# Designing a minibinder for a cytochrome c5 family protein

The target is a cytochrome c5 family protein from Oceanospirillaceae.

Target sequence: MKKIIKLAMTVLIFAAPFGVQADGQAIYDKHCKGCHVAGVGNAPKPGDAASWEARIAKGEDAMLAVVVAGKGAMPPKGTCATCDETTLRAAINVLISQ

Starting binder: QNVGGFTLQDLANIPRMLVRMFRQQGISDERALRRAVVREARRLLRKEGAHVSARHLRRTFRRVMRRLRAAA

The predicted pose of the binder on its target:
């Protein structure tokens, strides 16, 4: 019969999520990288697997809670006042995957 | 510009965090706080290969304290 039905299904593919998440890399670079690379207040350094092991084992939600509340030298949200939790989660994933 | 892989934003953030840290440790005198922050920032940056002048870091410290007073 007809191929017309297959062509109609193609239209549904273009749901692009614009503005859903701030770039986790950009937030990491601006708000997290400097202090973590420098080790301010014994911040766990990017790429130091031994420093991150216990934190990662507690889970992403636990790490997010620490970032939101702040800890020691790290202020609430790592200075990103405009970041929501989804954005902070993306930045954490960049930090721990170095 | 970048200094030893640290952007201008990084160089602003490091003293800002050190102010927070040293105040939590009980340093309330502003001159003592400035000395501790500048000394520690230079140490950490030097360890990573970045050589930032004490003058630059004192200027950054003043900006941090100005913002803290404005937020109070």
């Amino acid at each position: 019969m007809k191929k017309i039905i297959k062509l109609a299904m193609t239209v549904l593919i273009f749901a692009a999520p614009f503005g859903v998440q701030a770039d986790g890399q950009a937030i990491y670079d601006k708000h997290c990288k400097g202090c973590h690379v420098a080790g301010v207040g014994n911040a766990p350094k990017p790429g130091d697997a031994a420093s991150w092991e216990a934190r990662i084992a507690k889970g992403e939600d636990a790490m997010l809670a620490v970032v939101v509340a702040g800890k020691g030298a790290m202020p609430p949200k790592g200075t990103c006042a405009t970041c929501d939790e989804t954005t902070l989660r993306a930045a954490i994933n960049v930090l721990i995957s170095q | 510009q970048n200094v030893g892989g640290f952007t201008l934003q990084d160089l602003a953030n490091i003293p800002r965090m050190l102010v927070r840290m040293f105040r939590q440790q009980g340093i309330s005198d502003e001159r003592a706080l400035r000395r501790a922050v500048v000394r520690e920032a230079r140490r950490l940056l030097r360890k990573e290969g970045a050589h930032v002048s004490a003058r630059h870091l004192r200027r950054t410290f003043r900006r941090v304290m100005r913002r803290l007073r404005a937020a109070a």

Nothing here is measured in a lab: structures and outcomes alike are computer predictions.

## Contacts from helices 1 and 2

The binder's R16, in helix 1, rests against target T79, and its E48, in helix 2, forms a salt bridge with target K45. Does R16S+E48I sacrifice binding strength?

Yes, predicted strength falls sharply, and no reliable bound arrangement emerges. Serine is much shorter than arginine and isoleucine cannot pair with lysine, so either substitution could be responsible. The starting design remains the incumbent, the best so far.

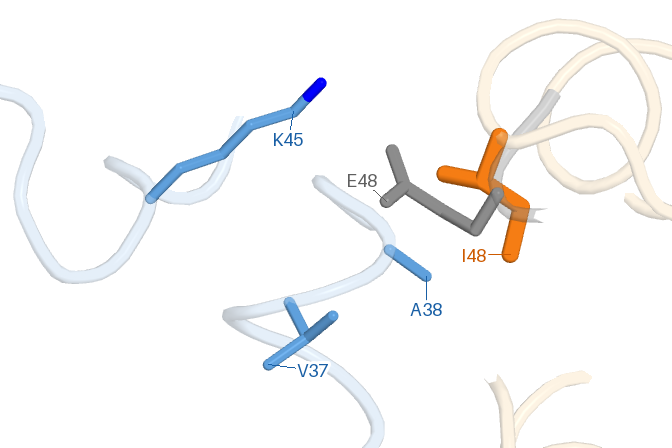
E48I near target V37, A38 and K45, with the old side chain gray, the new one orange and target residues blue. These views use one predicted model apiece and draw its polar contacts as dashes; a bond that most other predictions lack is treated as absent in the text.

Binder L18, also in helix 1, lies against target V40. Would the binder bind better or worse after R16D+L18R?

Far worse, by prediction, with no convincing placement on the target. Reversing the charge at 16 may hurt, as may pressing a charged side chain against a nonpolar valine.

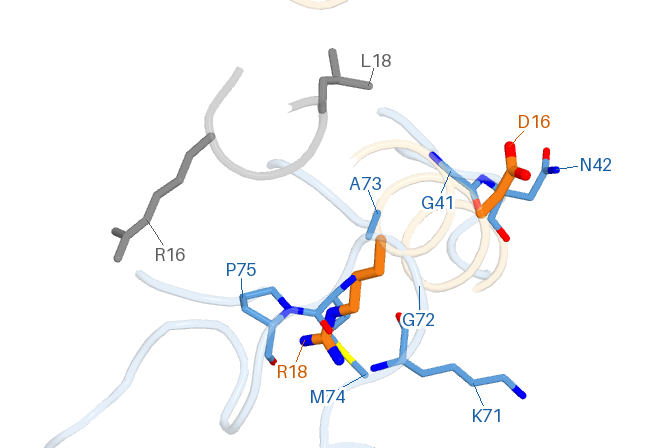
R16D+L18R overlaid on the incumbent's pose, near target G41, N42 and K71 to P75.

The binder's R20 hydrogen-bonds to the target's G72 backbone and lies along A73, M74 and P75, while its L44 covers target A38 and V40. Does R20F+L44Y help or hurt?

It hurts predicted binding badly, leaving the complex uncertain. Phenylalanine cannot supply arginine's hydrogen bond, and tyrosine may be too large for leucine's place.

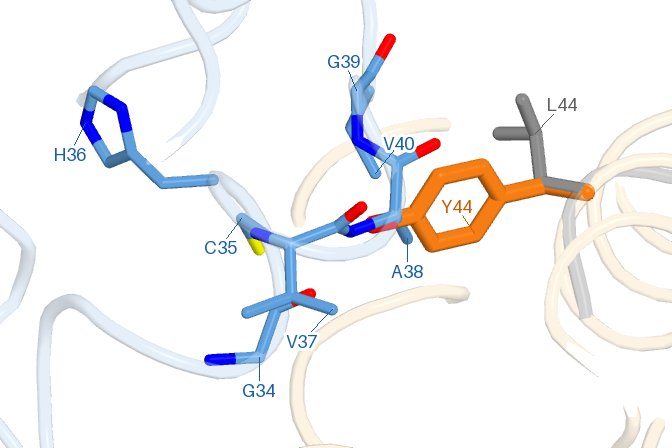
L44Y overlaid on the incumbent's pose, beside target G34 to V40.

Claim: R16H, which alters only the binder residue resting on target T79, binds about as well as the incumbent. True or false?

False; the candidate is predicted to bind worse. Histidine only grazes T79, and binder M17 loses its own contact there. Arginine's reach or positive charge may matter, since every replacement tried at 16 lacks both.

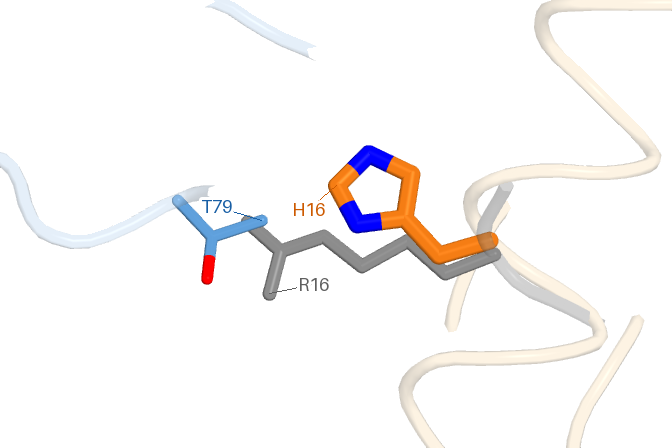
R16H beside target T79.

## The periphery and the target's K33 to V40 stretch

Neither binder A12, in helix 1, nor T60, in helix 3, steadily touches the target. Briefly, what does A12E+T60I do to binding?

It improves predicted binding, and this candidate becomes the incumbent. Neither new residue makes steady contact, so the interface offers no explanation. An effect on the binder's own fold is possible.

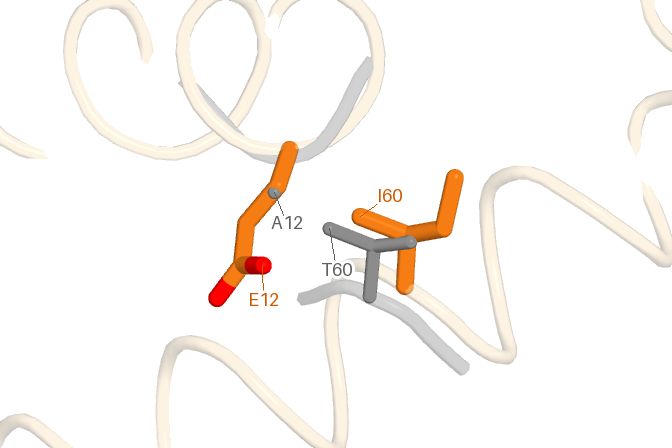
A12E+T60I, with no target residue close enough to be drawn.

Binder D10 forms a salt bridge with target K33, and both touches G34 and hydrogen-bonds to its backbone. L44 still covers A38 and V40. Does D10R+L44K sacrifice binding strength?

Yes, a great deal in the model, which finds no dependable complex. Arginine could repel K33, and lysine brings charge to a nonpolar patch. Their effects cannot be separated.

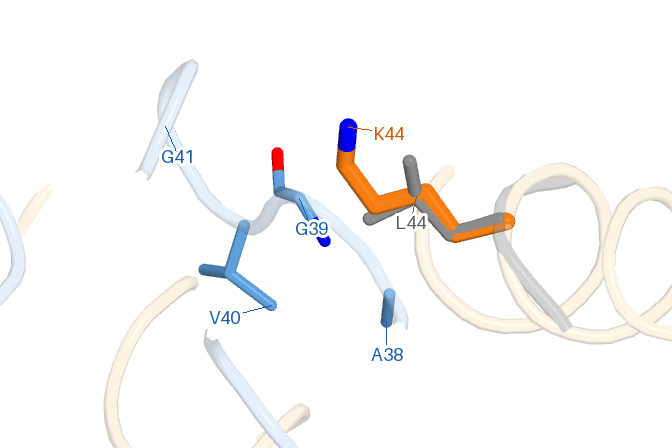
L44K overlaid on the incumbent's pose, near target A38 to G41.

## Helix 1 from the G34 contact to the A73 loop

Binder M17, in the middle of helix 1, reaches target C35, P75 and T79. Would the binder bind better or worse after M17G?

Better, according to the prediction, making this the new incumbent. Glycine only brushes target V40 and A73. However, binder R20 gains contact with G72 and a hydrogen bond to the M74 backbone, while binder Q24 loses its bond to G72. Removing bulk may let the helix settle more comfortably against this loop.

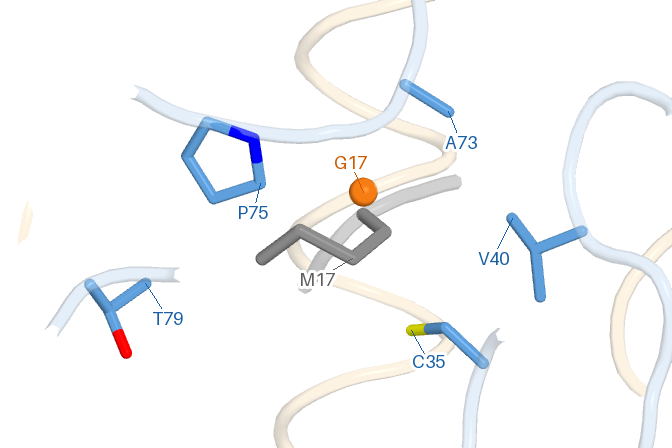
M17G among target C35, V40, A73, P75 and T79.

With binder G17 making only that light contact with target V40 and A73, does G17Y help or hurt?

It hurts predicted binding severely. Yet tyrosine hydrogen-bonds to the backbone of target H31 and G78 and lies against C35, P75 and T79. Binder R20 gives up its recent gains, and Q24 recovers its G72 bond. The ring probably props the helix in a poorer position, so added contacts need not mean a better fit.

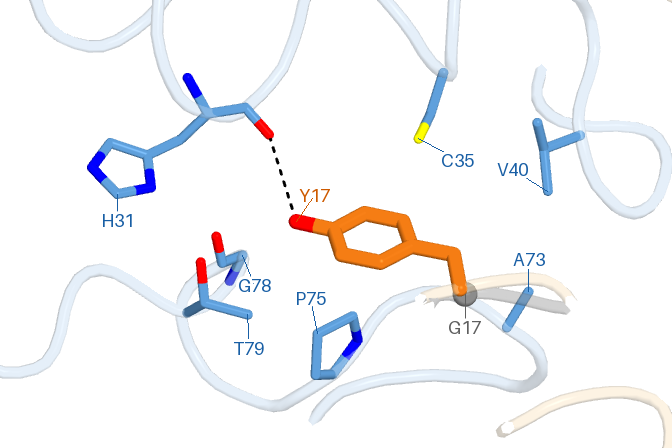
G17Y with target H31, C35, P75, G78 and T79 nearby.

One helical turn along, binder M21 rests on target A73. Claim: the M21I candidate and the incumbent bind about equally. True or false?

True, the predictions are similar, and M21 stays. Isoleucine also rests on A73, suggesting that another nonpolar side chain of this size can serve. Elsewhere, binder D10 and Q24 gain hydrogen bonds, R20 shifts its packing from target G72 to M74, and L44 loses A38, with no clear net effect.

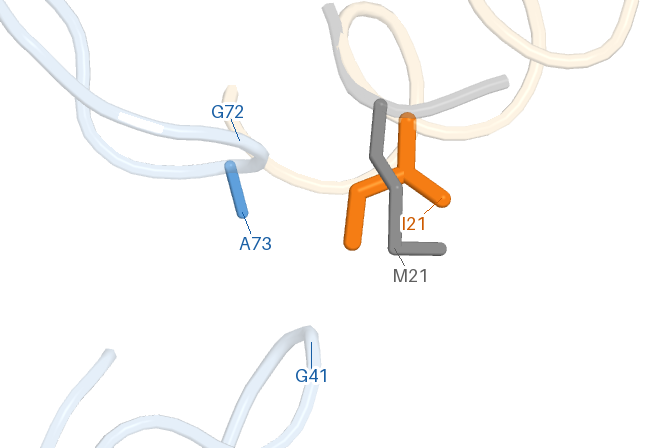
M21I near target G41, G72 and A73.

In the incumbent, binder D10 now just sits against target G34, and G17 skims V40 and A73. Briefly, what does D10M+G17F do to binding?

It greatly impairs predicted binding, and the binder has no settled position. Phenylalanine may crowd the site as tyrosine seems to, though methionine at 10 could contribute.

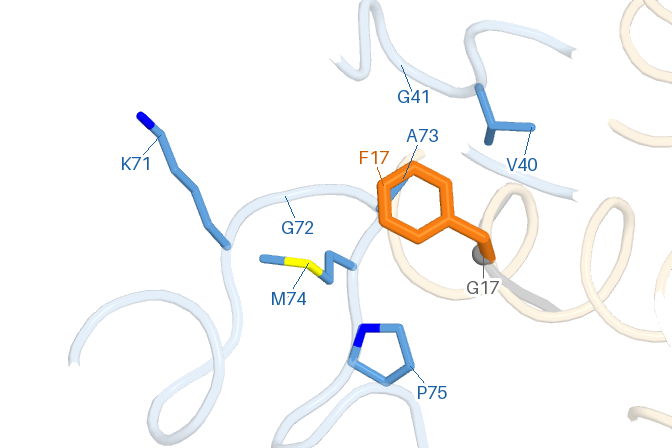
G17F overlaid on the incumbent's pose, near target V40, G41 and K71 to P75.

Binder G5, in the opening loop, has no steady target contact, whereas D10 touches G34. Does G5D+D10W sacrifice binding strength?

Yes, the predicted loss is large, and no trustworthy complex forms. Tryptophan may not fit so close to the target's helix, or the binder's loop may need glycine's flexibility.

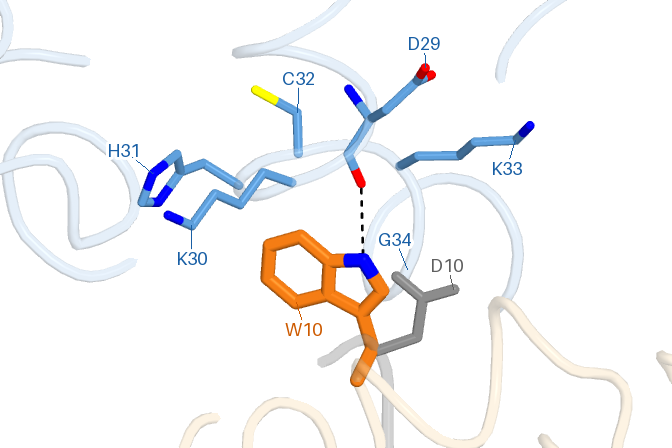
D10W beside target D29 to G34.

Binder V3, in the same loop, makes no steady contact, and G17 still skims target V40 and A73. Would the binder bind better or worse after V3L+G17S?

Better, the model says, and this candidate takes over as incumbent. Serine sits against target A73 and hydrogen-bonds to its backbone, while L3 makes no steady contact. Binder Q24 regains its G72 bond, R20 shifts its packing from G72 to M74, and R16 leaves T79, so that contact appears dispensable. A small side chain that bonds without crowding is the likeliest explanation, although V3L may share the credit.

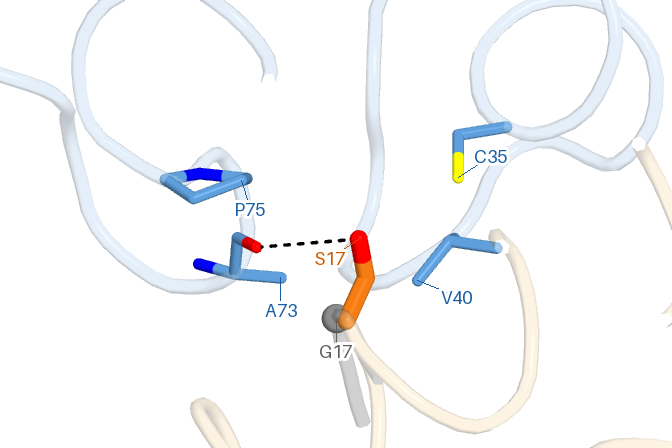
G17S among target C35, V40, A73 and P75.

Binder S17 now touches target A73 and bonds to its backbone. Does S17W help or hurt?

It hurts heavily in the prediction, which yields no credible docking. Serine's hydroxyl is gone, and the largest side chain occupies a spot that seems to have little room.

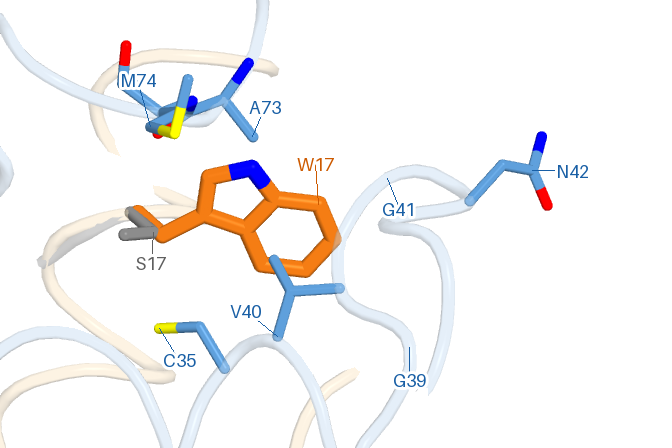
S17W overlaid on the incumbent's pose, near target C35, V40, A73 and M74.

Next to S17 and its bond to target A73, binder L18 lies on V40. Claim: S17N+L18W and the incumbent bind about equally. True or false?

False; the candidate is expected to bind far worse, and its placement is unresolved. Asparagine can form hydrogen bonds but is larger than serine, and tryptophan is much larger than leucine. Either could obstruct a close fit.

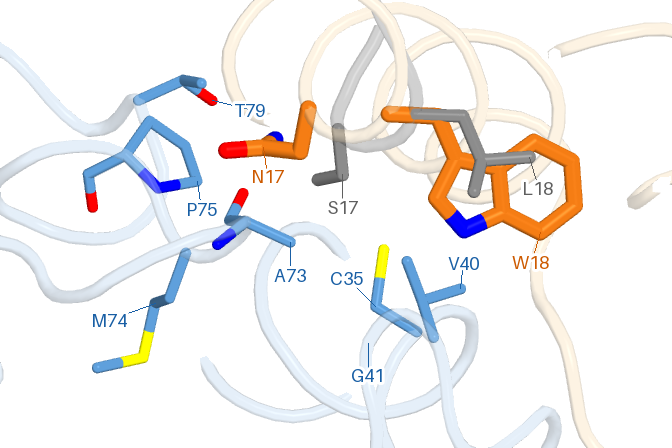
S17N+L18W overlaid on the incumbent's pose, near target C35, V40, A73 and P75.

## The outer and inner faces of helix 1

Binder E12 has no steady target contact. Briefly, what does restoring the original alanine, E12A, do to binding?

It has no appreciable predicted effect, and E12 stays. Alanine makes no steady contact either, though binder D10 regains its salt bridge with target K33 and R16 returns to T79. This hints that T60I drove the earlier gain from A12E+T60I, but the binder has changed since then.

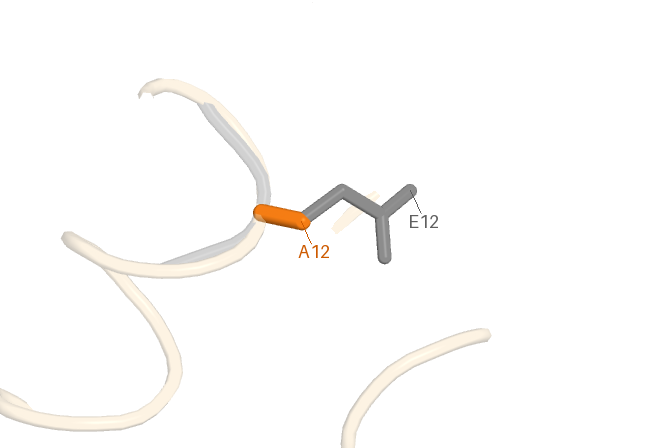
E12A, with no target residue near enough to be drawn.

Binder N13 hydrogen-bonds to the backbone of target K30, and I14 nestles among G34, C35, A38 and V40. Does N13D+I14M sacrifice binding strength?

Yes, predicted strength drops steeply, without a well-defined complex. Aspartate lacks asparagine's hydrogen-bond donor, and flexible methionine may fill the space less well than branched isoleucine. Either or both may be to blame.

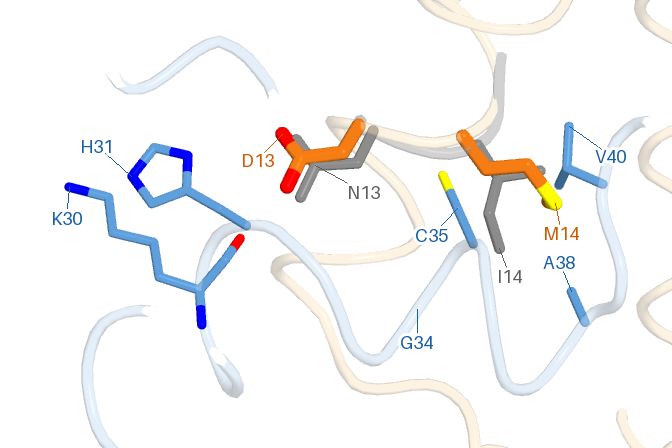
N13D+I14M overlaid on the incumbent's pose, near target K30, G34, C35, A38 and V40.

Binder L18 and M21 rest on target V40 and A73, respectively. Would the binder bind better or worse after L18Y+M21V?

Much worse, it appears, as the model cannot place it with confidence. Since position 21 tolerates isoleucine, suspicion leans toward the tyrosine at 18, although valine may be too short to reach A73.

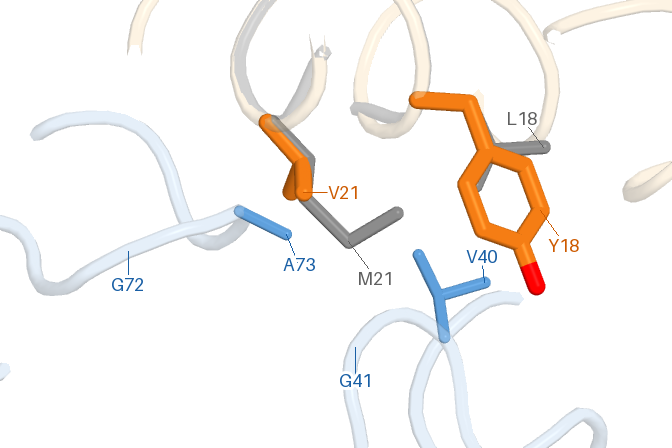
L18Y+M21V overlaid on the incumbent's pose, near target V40, G41, G72 and A73.

Binder I14 sits among target G34, C35, A38 and V40. Does I14W help or hurt?

It hurts predicted binding greatly, and no reliable bound arrangement remains. These small target residues probably form a shallow nonpolar seat that accommodates isoleucine but not a double ring.

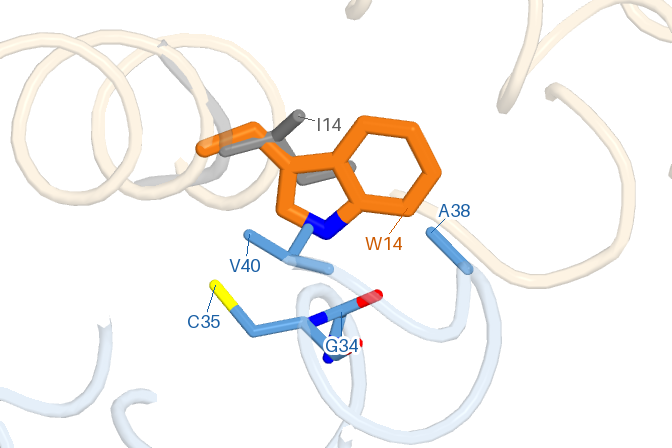
I14W overlaid on the incumbent's pose, beside target G34, C35, A38 and V40.

## What the target wants from a binder

The best design carries V3L+A12E+M17S+T60I relative to the start. It is predicted to bind far better, with a confidently modelled interface.

Final binder: QNLGGFTLQDLENIPRSLVRMFRQQGISDERALRRAVVREARRLLRKEGAHVSARHLRRIFRRVMRRLRAAA

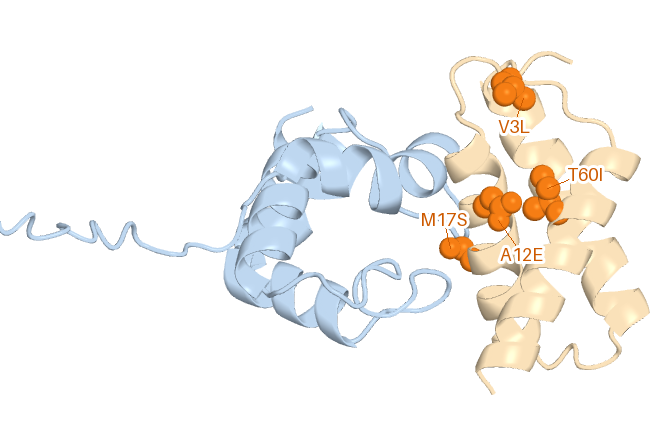
The final complex, with the target pale blue, the binder pale orange and side chains that differ from the start as orange spheres.

The predictions favor a close fit along binder helix 1, with a small residue at 17. Glycine improves on methionine there, and the best design uses serine to bond with the target's A73 backbone. Every candidate with an aromatic ring at 17 fares far worse.

They also favor medium-sized nonpolar side chains on the target's G34 to V40 patch, supplied by binder I14, L18 and L44, with F6 touching G34, V37 and A38. Against target A73, position 21 accepts methionine or isoleucine. Around this core, binder N13 bonds to the K30 backbone, R20 and Q24 bond to the G72 backbone, and E48 pairs with K45. Binder Q9 and D10 rest on K30 and G34, and arginine is preferred to histidine at 16.

The predictions argue against tryptophan at 14. They also discourage rings or positive charges at 18 and 44, and replacing D10, N13, R20 or E48, but those warnings are less certain because each comes from paired substitutions.